Researcher: The target is the bacterial flagellar protein FliJ: MAGDLSVLIRLHKHELDEKQKELKELYDRMEQLEEKQQQLQEAMEREKRAVEESGDDVHFTYAGFRRKADLERAALAKDMQKLEEKIFKTRDEMLDIFGEMKRYDIAQELRLRLEADERRLAETKSLDEIALETFRRNAE

The starting nanobody, numbered sequentially, is: QVQLVESGGGLVQAGGSLRLSCAASGSTLSVYKVGWYRQAPGKQRELVAAINILDIIYYADSVKGRFTLSRDNAKNTVYLQMNSLKPEDTAVYYCNVERNYDYWGQGTQVTVSS

Structure prediction before any mutation:
């Protein structure tokens, strides 16, 4: 019945909001890692330039710096990959929620269309849920 | 490091088709907004099509109905199928990944002759 569908839709919208909040936190953590990666890259370029300009007994010092920087870069890359895996999982969960909401919207849509056929109402899906509209287009 | 490599450009006659590919390393494309942009000589770079992490796709009005964007997550690759090409589509096409920093590929030339 319409009341039952409305409750289910509202529950899924709440779940979607919680997932969007989780995604924001994950992307914020990714941004922090990207800033660290950028800072590391800038440090590596600066040290490389200093070595090229100096020319003294810098081979040993630079080799030690580079080894440590490479290890840190690899650790950052690993952390970022794990974070992307979490983002991907959360994305899949959101897609499941959108899929459930679309099924409920379609069922309620059909009911409303049957009622509106007696009243000749035009339906426009315009500004609601960009994902649902685009998802329907992609399914064709 | 994030690297994007575009391929599939070339010379084609008007009305023809091309399929562009953007393959990524160092980043998972499916968790970011990915876009195709193009730039003709002397013009500003313009958005052609984009896909977000929820697979919502939009197209510039000039290419709607002719271009199709898709993503293959297993290959970490985004495609742009370009049909019914017009001389006005001639440009260098670039792939973009929107993260905290925008990452761009080197571009692939598409030339449509009349």
């Amino acid at each position: 019945m319409a009341g039952d569908l409305s409750v289910l839709i509202r529950l899924h919208k709440h779940e979607l909001d919680e997932k969007q909040k989780e995604l924001k936190e994950l992307y914020d953590r990714m941004e922090q890692l990207e800033e660290k990666q950028q800072q590391l890259q800038e440090a590596m370029e600066r040290e490389k330039r200093a070595v090229e300009e100096s020319g003294d007994d810098v081979h040993f010092t630079y080799a030690g710096f580079r080894r440590k920087a490479d290890l840190e870069r690899a650790a950052l890359a690993k952390d970022m990959q794990k974070l992307e895996e979490k983002i991907f999982k959360t994305r899949d969960e959101m897609l499941d929620i959108f899929g459930e909401m679309k099924r409920y919207d379609i069922a309620q849509e059909l009911r409303l269309r049957l009622e509106a056929d007696e009243r000749r109402l035009a339906e426009t899906k315009s500004l609601d849920e960009i994902a649902l509209e685009t998802f329907r287009r992609n399914a064709e | 490091q994030v690297q994007l490599v575009e391929s599939g450009g070339g010379l084609v006659q008007a009305g023809g088709s091309l399929r562009l590919s953007c393959a990524a390393s160092g980043s998972t494309l499916s968790v970011y907004k990915v876009g195709w942009y193009r730039q003709a000589p002397g013009k500003q770079r313009e958005l052609v099509a984009a896909i977000n992490i929820l697979d919502i796709i939009y197209y510039a009005d000039s290419v709607k109905g002719r271009f199709t964007l898709s993503r293959d997550n297993a290959k970490n690759t985004v495609y742009l199928q370009m049909n019914s090409l017009k001389p006005e589509d001639t440009a260098v096409y670039y792939c973009n990944v929107e993260r905290n920093y925008d990452y761009w590929g080197q571009g692939t030339q598409v030339t449509v002759s009349s």

Where do they meet?

Modeller: On a helical surface, where the target's hydrophobic Y27, I87, F88, M94, L95 and F98 lie alongside acidic E31, E34, E35 and E84 and basic R91. Every structure and outcome here is computed, and none is measured.

Researcher: What about the nanobody changes I57M and Y103M? I57 has no steady contact, while Y103 in CDR3 hydrogen-bonds to target E34.

Modeller: They are predicted to be damaging. Neither methionine engages, the pose shifts, and binder R99 loses its salt bridge to target E84. The missing tyrosine hydroxyl may contribute.

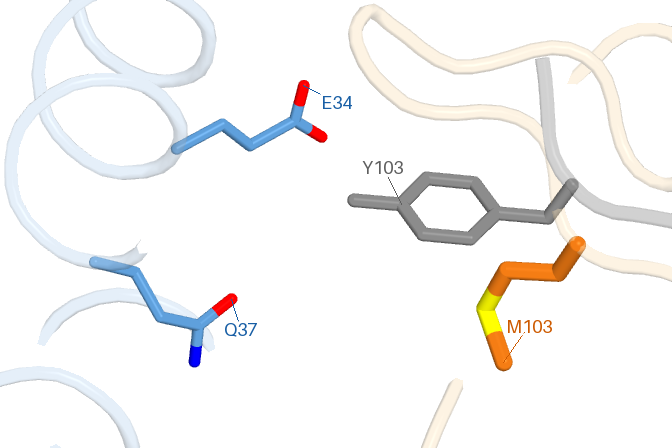
Y103M near target E34 and Q37, with the old side chain gray, the new one orange and target residues blue. These views use one predicted model apiece and draw its polar contacts as dashes; only those that persist from model to model count as bonds in the text.

Researcher: And V31I with Y101I? V31 in CDR1 rests against target E84, I87 and F88, its backbone bonding to Y27. Y101 in CDR3 touches target E34 and Q38 and bonds to E35.

Modeller: This pair is also predicted to be damaging. I31 keeps valine's contacts, but I101 makes none. The pose moves and neighbouring CDR1 residues lose packing, perhaps through crowding by isoleucine.

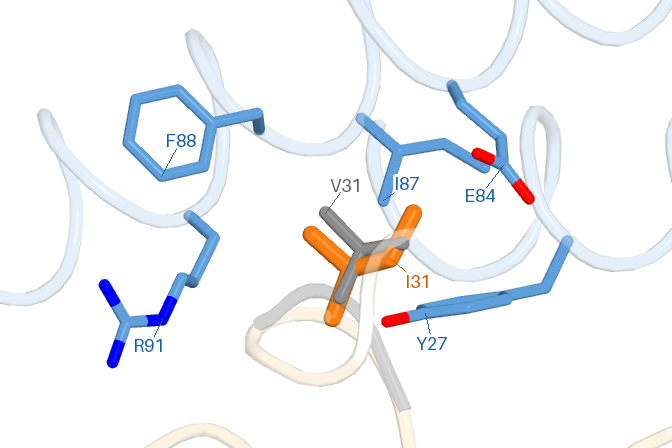
V31I beside target Y27, E84, I87 and F88.

Researcher: S30A with I56F? S30 touches target F88 and makes a backbone bond to R91; I56 in CDR2 has no steady partner.

Modeller: That variant is predicted to be advantageous and becomes the current lead. A30 keeps F88 but drops the bond, while F56 reaches target F98. Added hydrophobic packing could explain it, though neither change is isolated.

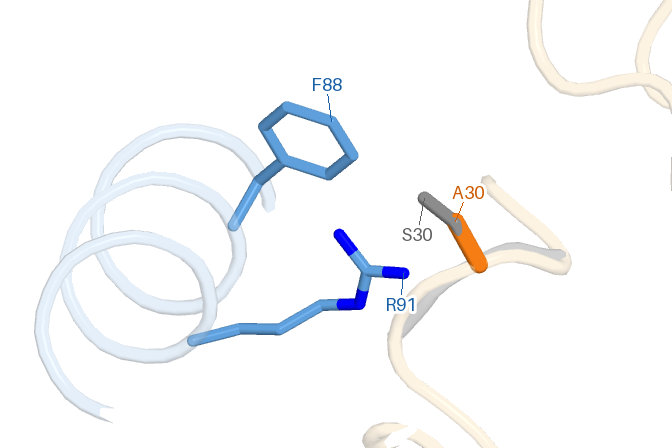
S30A beside target F88 and R91.

Researcher: What if V31I, at that hydrophobic patch, accompanies Y103H, at the bond to target E34?

Modeller: The prediction is that this is damaging. I31 retains its partners, but H103 finds none and the pose shifts. Histidine may be too short to reach the carboxylate.

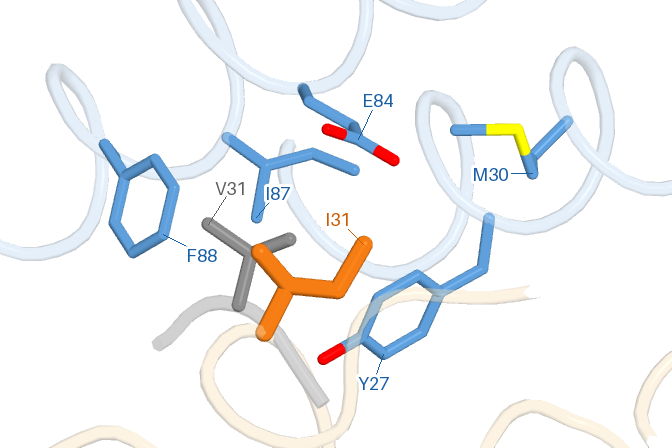
V31I among target Y27, M30, E84, I87 and F88.

Researcher: A30S with Y101F? In the current lead, A30 touches target F88, and Y101 lies against E34 and Q38.

Modeller: Together they are predicted to be damaging. S30 regains the R91 bond and F101 keeps tyrosine's packing, though binder T28 stops packing against target E84. The contacts offer no clear explanation.

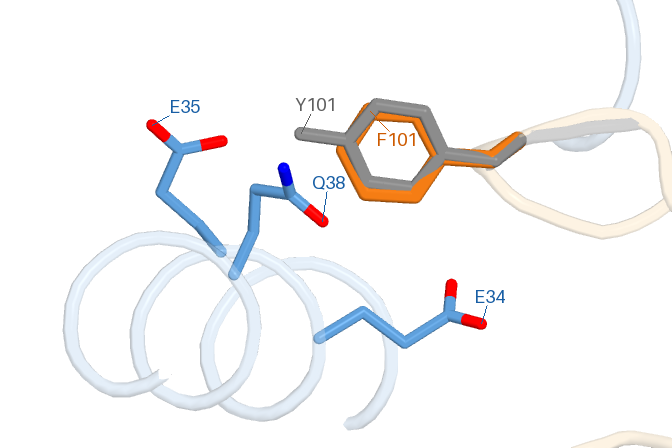
Y101F near target E34, E35 and Q38, with the old binder laid onto the new pose.

Researcher: V31I with Y101R, replacing the same valine and the ring against target E34 and Q38?

Modeller: Severely damaging, by prediction. I31 keeps its contacts, but R101 finds no steady partner despite the nearby acids. Binder T28 and Y32 both loosen from target E84, so disturbance of CDR1 may add to the cost.

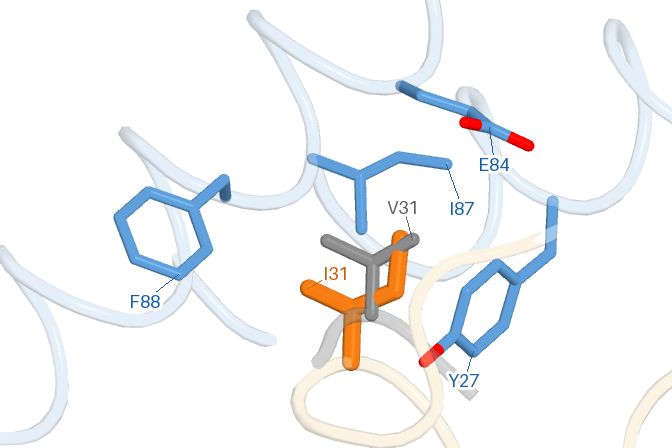
V31I against target Y27, E84, I87 and F88.

Researcher: D55S with Y103S? D55 in CDR2 forms a salt bridge with target R91, and Y103 bonds to E34.

Modeller: These are predicted to be very damaging, leaving no reliable pose. Serine has neither aspartate's charge nor tyrosine's reach, so two polar anchors probably go at once.

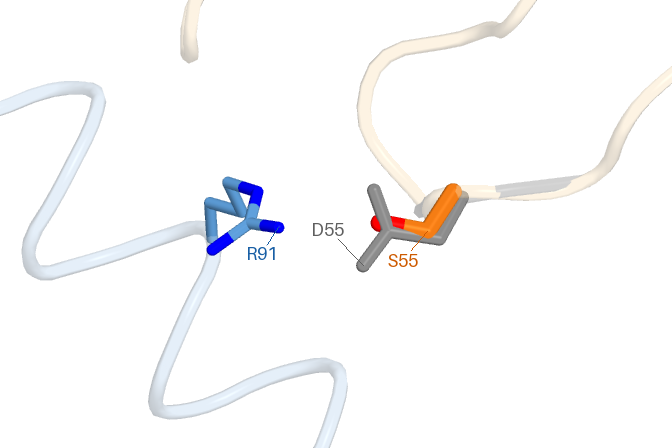
D55S near target R91, with the variant laid onto the earlier pose.

Researcher: T28H with L54Y? T28 in CDR1 touches and hydrogen-bonds to target E84; L54 in CDR2 sits on M94 and L95.

Modeller: They are predicted to be tolerated, with no clear gain, so the current lead stays. H28 gives up the side-chain bond but adds target F88, and Y54 adds F98. Extra packing may offset the lost bond.

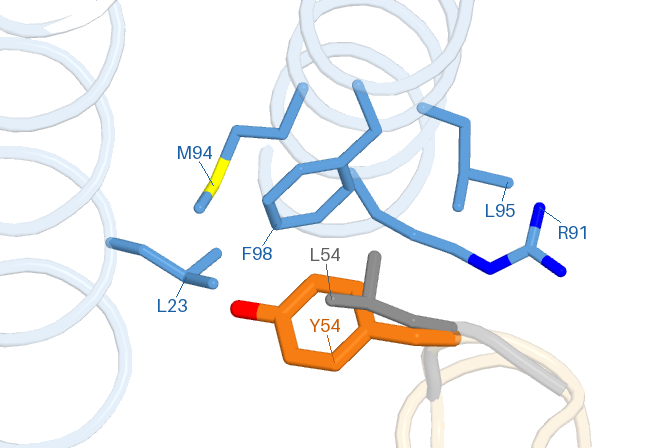
L54Y beside target M94, L95 and F98.

Researcher: Y32W with L54F? Y32 in CDR1 touches target Y27 and E84, bonding to the latter, and L54 again starts on M94 and L95.

Modeller: This variant is predicted to be advantageous and takes over as the current lead. W32 keeps Y27 and the E84 bond, trading E84 packing for target M30. F54 extends to target R91 and F98. Both larger side chains plausibly cover more nonpolar surface, so the credit cannot be divided.

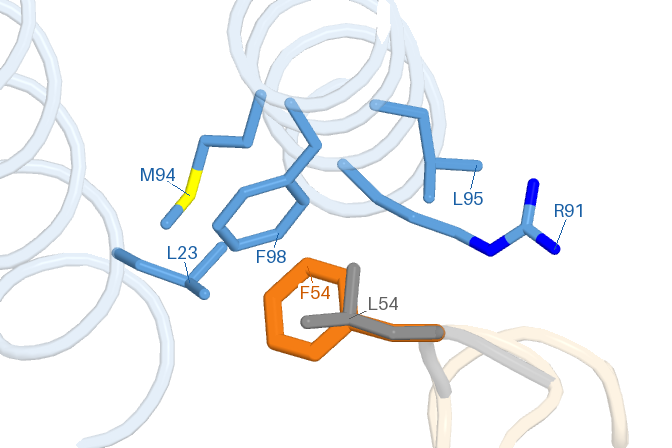
L54F near target R91, M94, L95 and F98, with the old binder laid onto the new pose.

Researcher: F56L with Y101R? F56 now lacks a steady contact, while Y101 touches target E34 and bonds to E35.

Modeller: The pair is predicted to be damaging. L56 stays unengaged and R101 only grazes target Q38, while binder R99 and N100 each lose a contact with E34. Arginine apparently cannot exploit these acids from here.

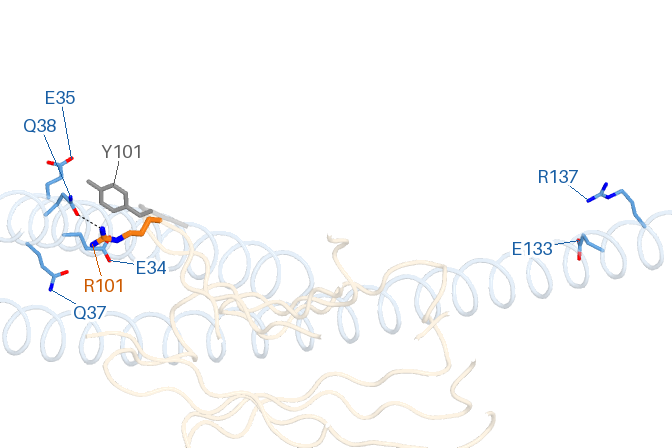
Y101R near target E34, E35 and Q38.

Researcher: F54Y with D102Y? F54 covers target R91, M94, L95 and F98; D102 in CDR3 has no steady partner.

Modeller: Both together are predicted to be tolerated, without displacing the current lead. Y54 loses R91 but keeps the hydrophobic trio, probably the more important part, and Y102 remains unengaged.

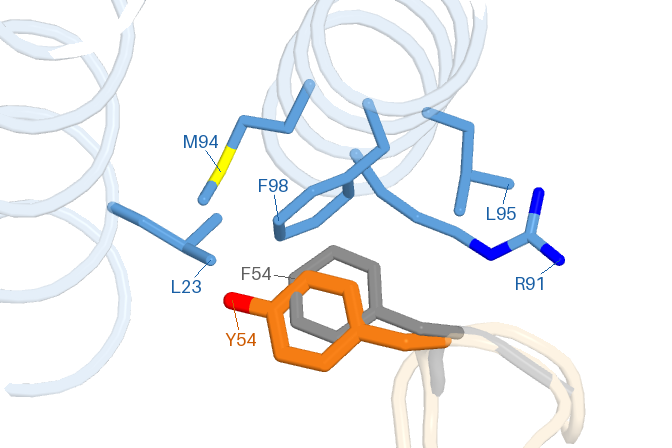
F54Y beside target R91, M94, L95 and F98.

Researcher: E98I with Y101L? Binder E98 in CDR3 has no steady contact, and Y101 meets target E34 and E35.

Modeller: A strongly damaging effect is predicted. Neither replacement engages and the pose shifts. Binder R99 gains a salt bridge to target E31, but W32 loses its bond to E84. E98 might support the loop's shape.

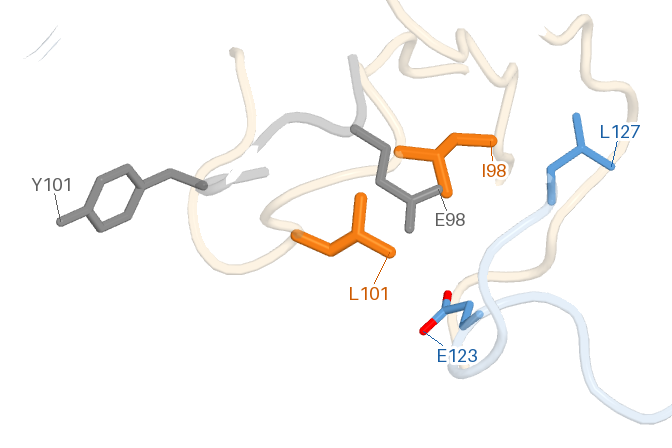
Y101L and E98I with target E123 and L127, the old binder laid onto the new pose.

Researcher: F54W with Y103R, changing the ring on target M94, L95 and F98 and the tyrosine bonded to E34?

Modeller: That is predicted to be severely damaging, and no trustworthy pose emerges. Tryptophan may be too bulky, or arginine a poor substitute for tyrosine.

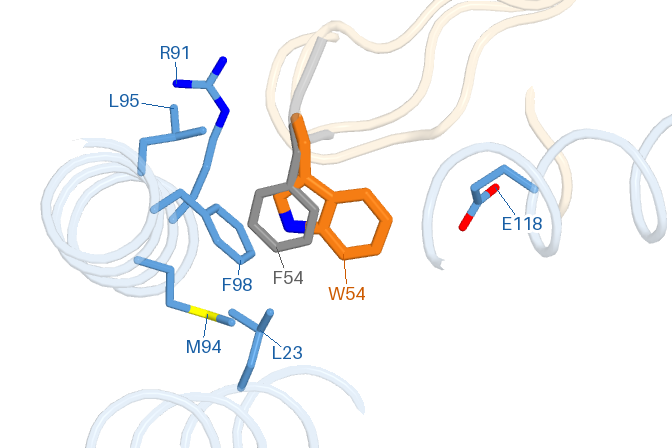
F54W near target M94, L95 and F98, with the variant laid onto the earlier pose.

Researcher: D55N with Y103P, at the salt bridge to target R91 and the bond to E34?

Modeller: Again the changes are predicted to be highly damaging, with the placement left uncertain. Asparagine lacks the charge, and proline cannot donate a hydrogen bond, so both anchors are probably compromised.

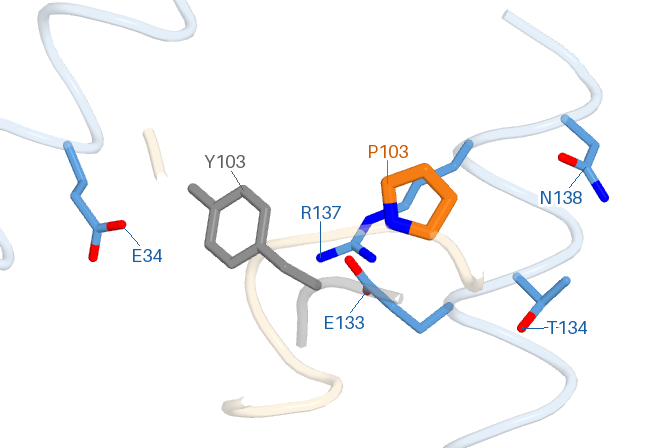
Y103P near target E34, with the variant laid onto the earlier pose.

Researcher: R99T with N100L in CDR3? R99 forms salt bridges with target E34 and E84. N100 touches E31 and E34, with a backbone bond to E34.

Modeller: They are predicted to be very damaging. The nanobody adopts a different pose, with T99 bonding to target E109 and L100 touching L110. Losing the charge between two acids likely undermines the original placement.

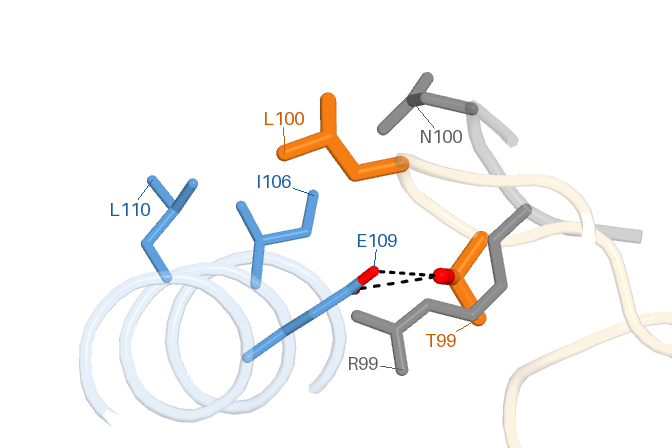
R99T and N100L near target E109 and L110, with the old binder laid onto the new pose.

Researcher: F56L with Y101P, replacing the unengaged phenylalanine and the tyrosine at target E34 and E35?

Modeller: This is predicted to be tolerated, and the current lead stays. L56 makes no steady contact, P101 just brushes target Q38, and the pose shifts as binder R99 and N100 lose contacts. Those losses don't explain the even result, but Y101 is evidently replaceable in the model.

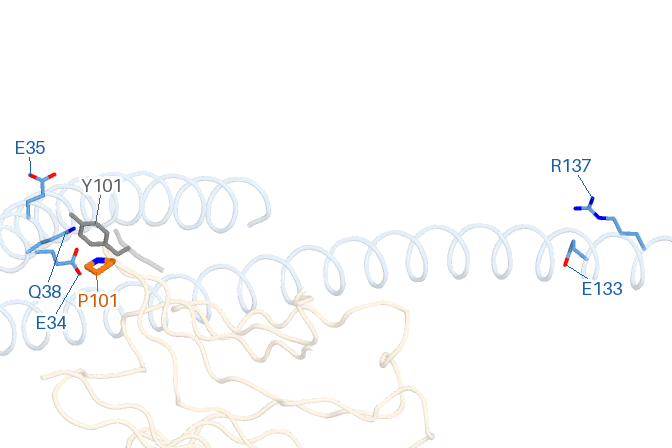
Y101P near target E34, E35 and Q38.

Researcher: R99I with N100Q, at the bridges to target E34 and E84 and the packing on E31?

Modeller: Heavily damaging is the prediction, with no dependable pose. Isoleucine cannot pair with either acid, a likely cause, although glutamine may contribute.

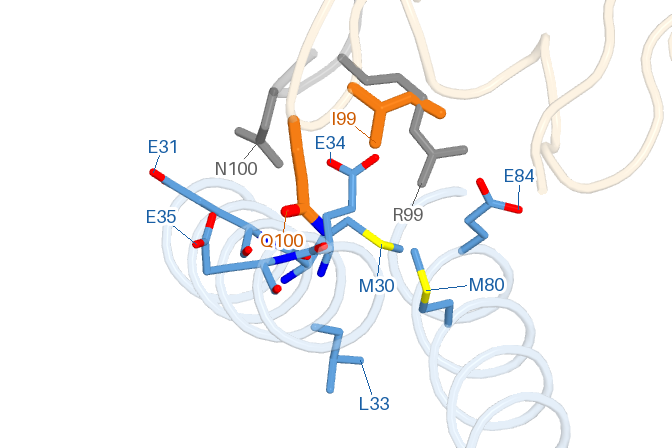
R99I and N100Q near target E31, E34 and E84, with the variant laid onto the earlier pose.

Researcher: Which design comes out best overall?

Modeller: The one carrying S30A, Y32W, L54F and I56F, whose predicted interface is moderately confident: QVQLVESGGGLVQAGGSLRLSCAASGSTLAVWKVGWYRQAPGKQRELVAAINIFDFIYYADSVKGRFTLSRDNAKNTVYLQMNSLKPEDTAVYYCNVERNYDYWGQGTQVTVSS

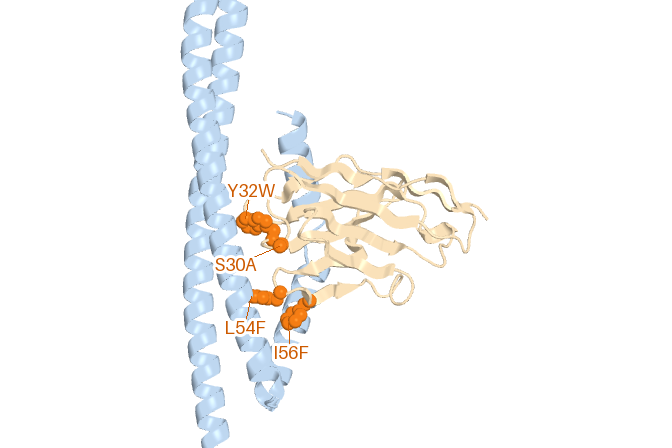
The final complex, with the target pale blue, the binder pale orange and changed side chains as orange spheres.

Researcher: What does this target want from a binder?

Modeller: The predictions favor aromatic packing held between polar anchors. That means phenylalanine or tyrosine at binder 54 over target M94, L95 and F98, tryptophan at 32 against Y27 and M30, and compact A30 and V31 by F88. They favor keeping R99 between target E34 and E84, N100 and Y103 at E34, and D55 opposite R91. Tyrosine is the safest choice at 101, although proline passes.

Avoid removing those charges, replacing Y103, enlarging V31, or adding arginine at 101 merely because acids are near. Since the changes come in pairs, each preference for a single position remains an inference.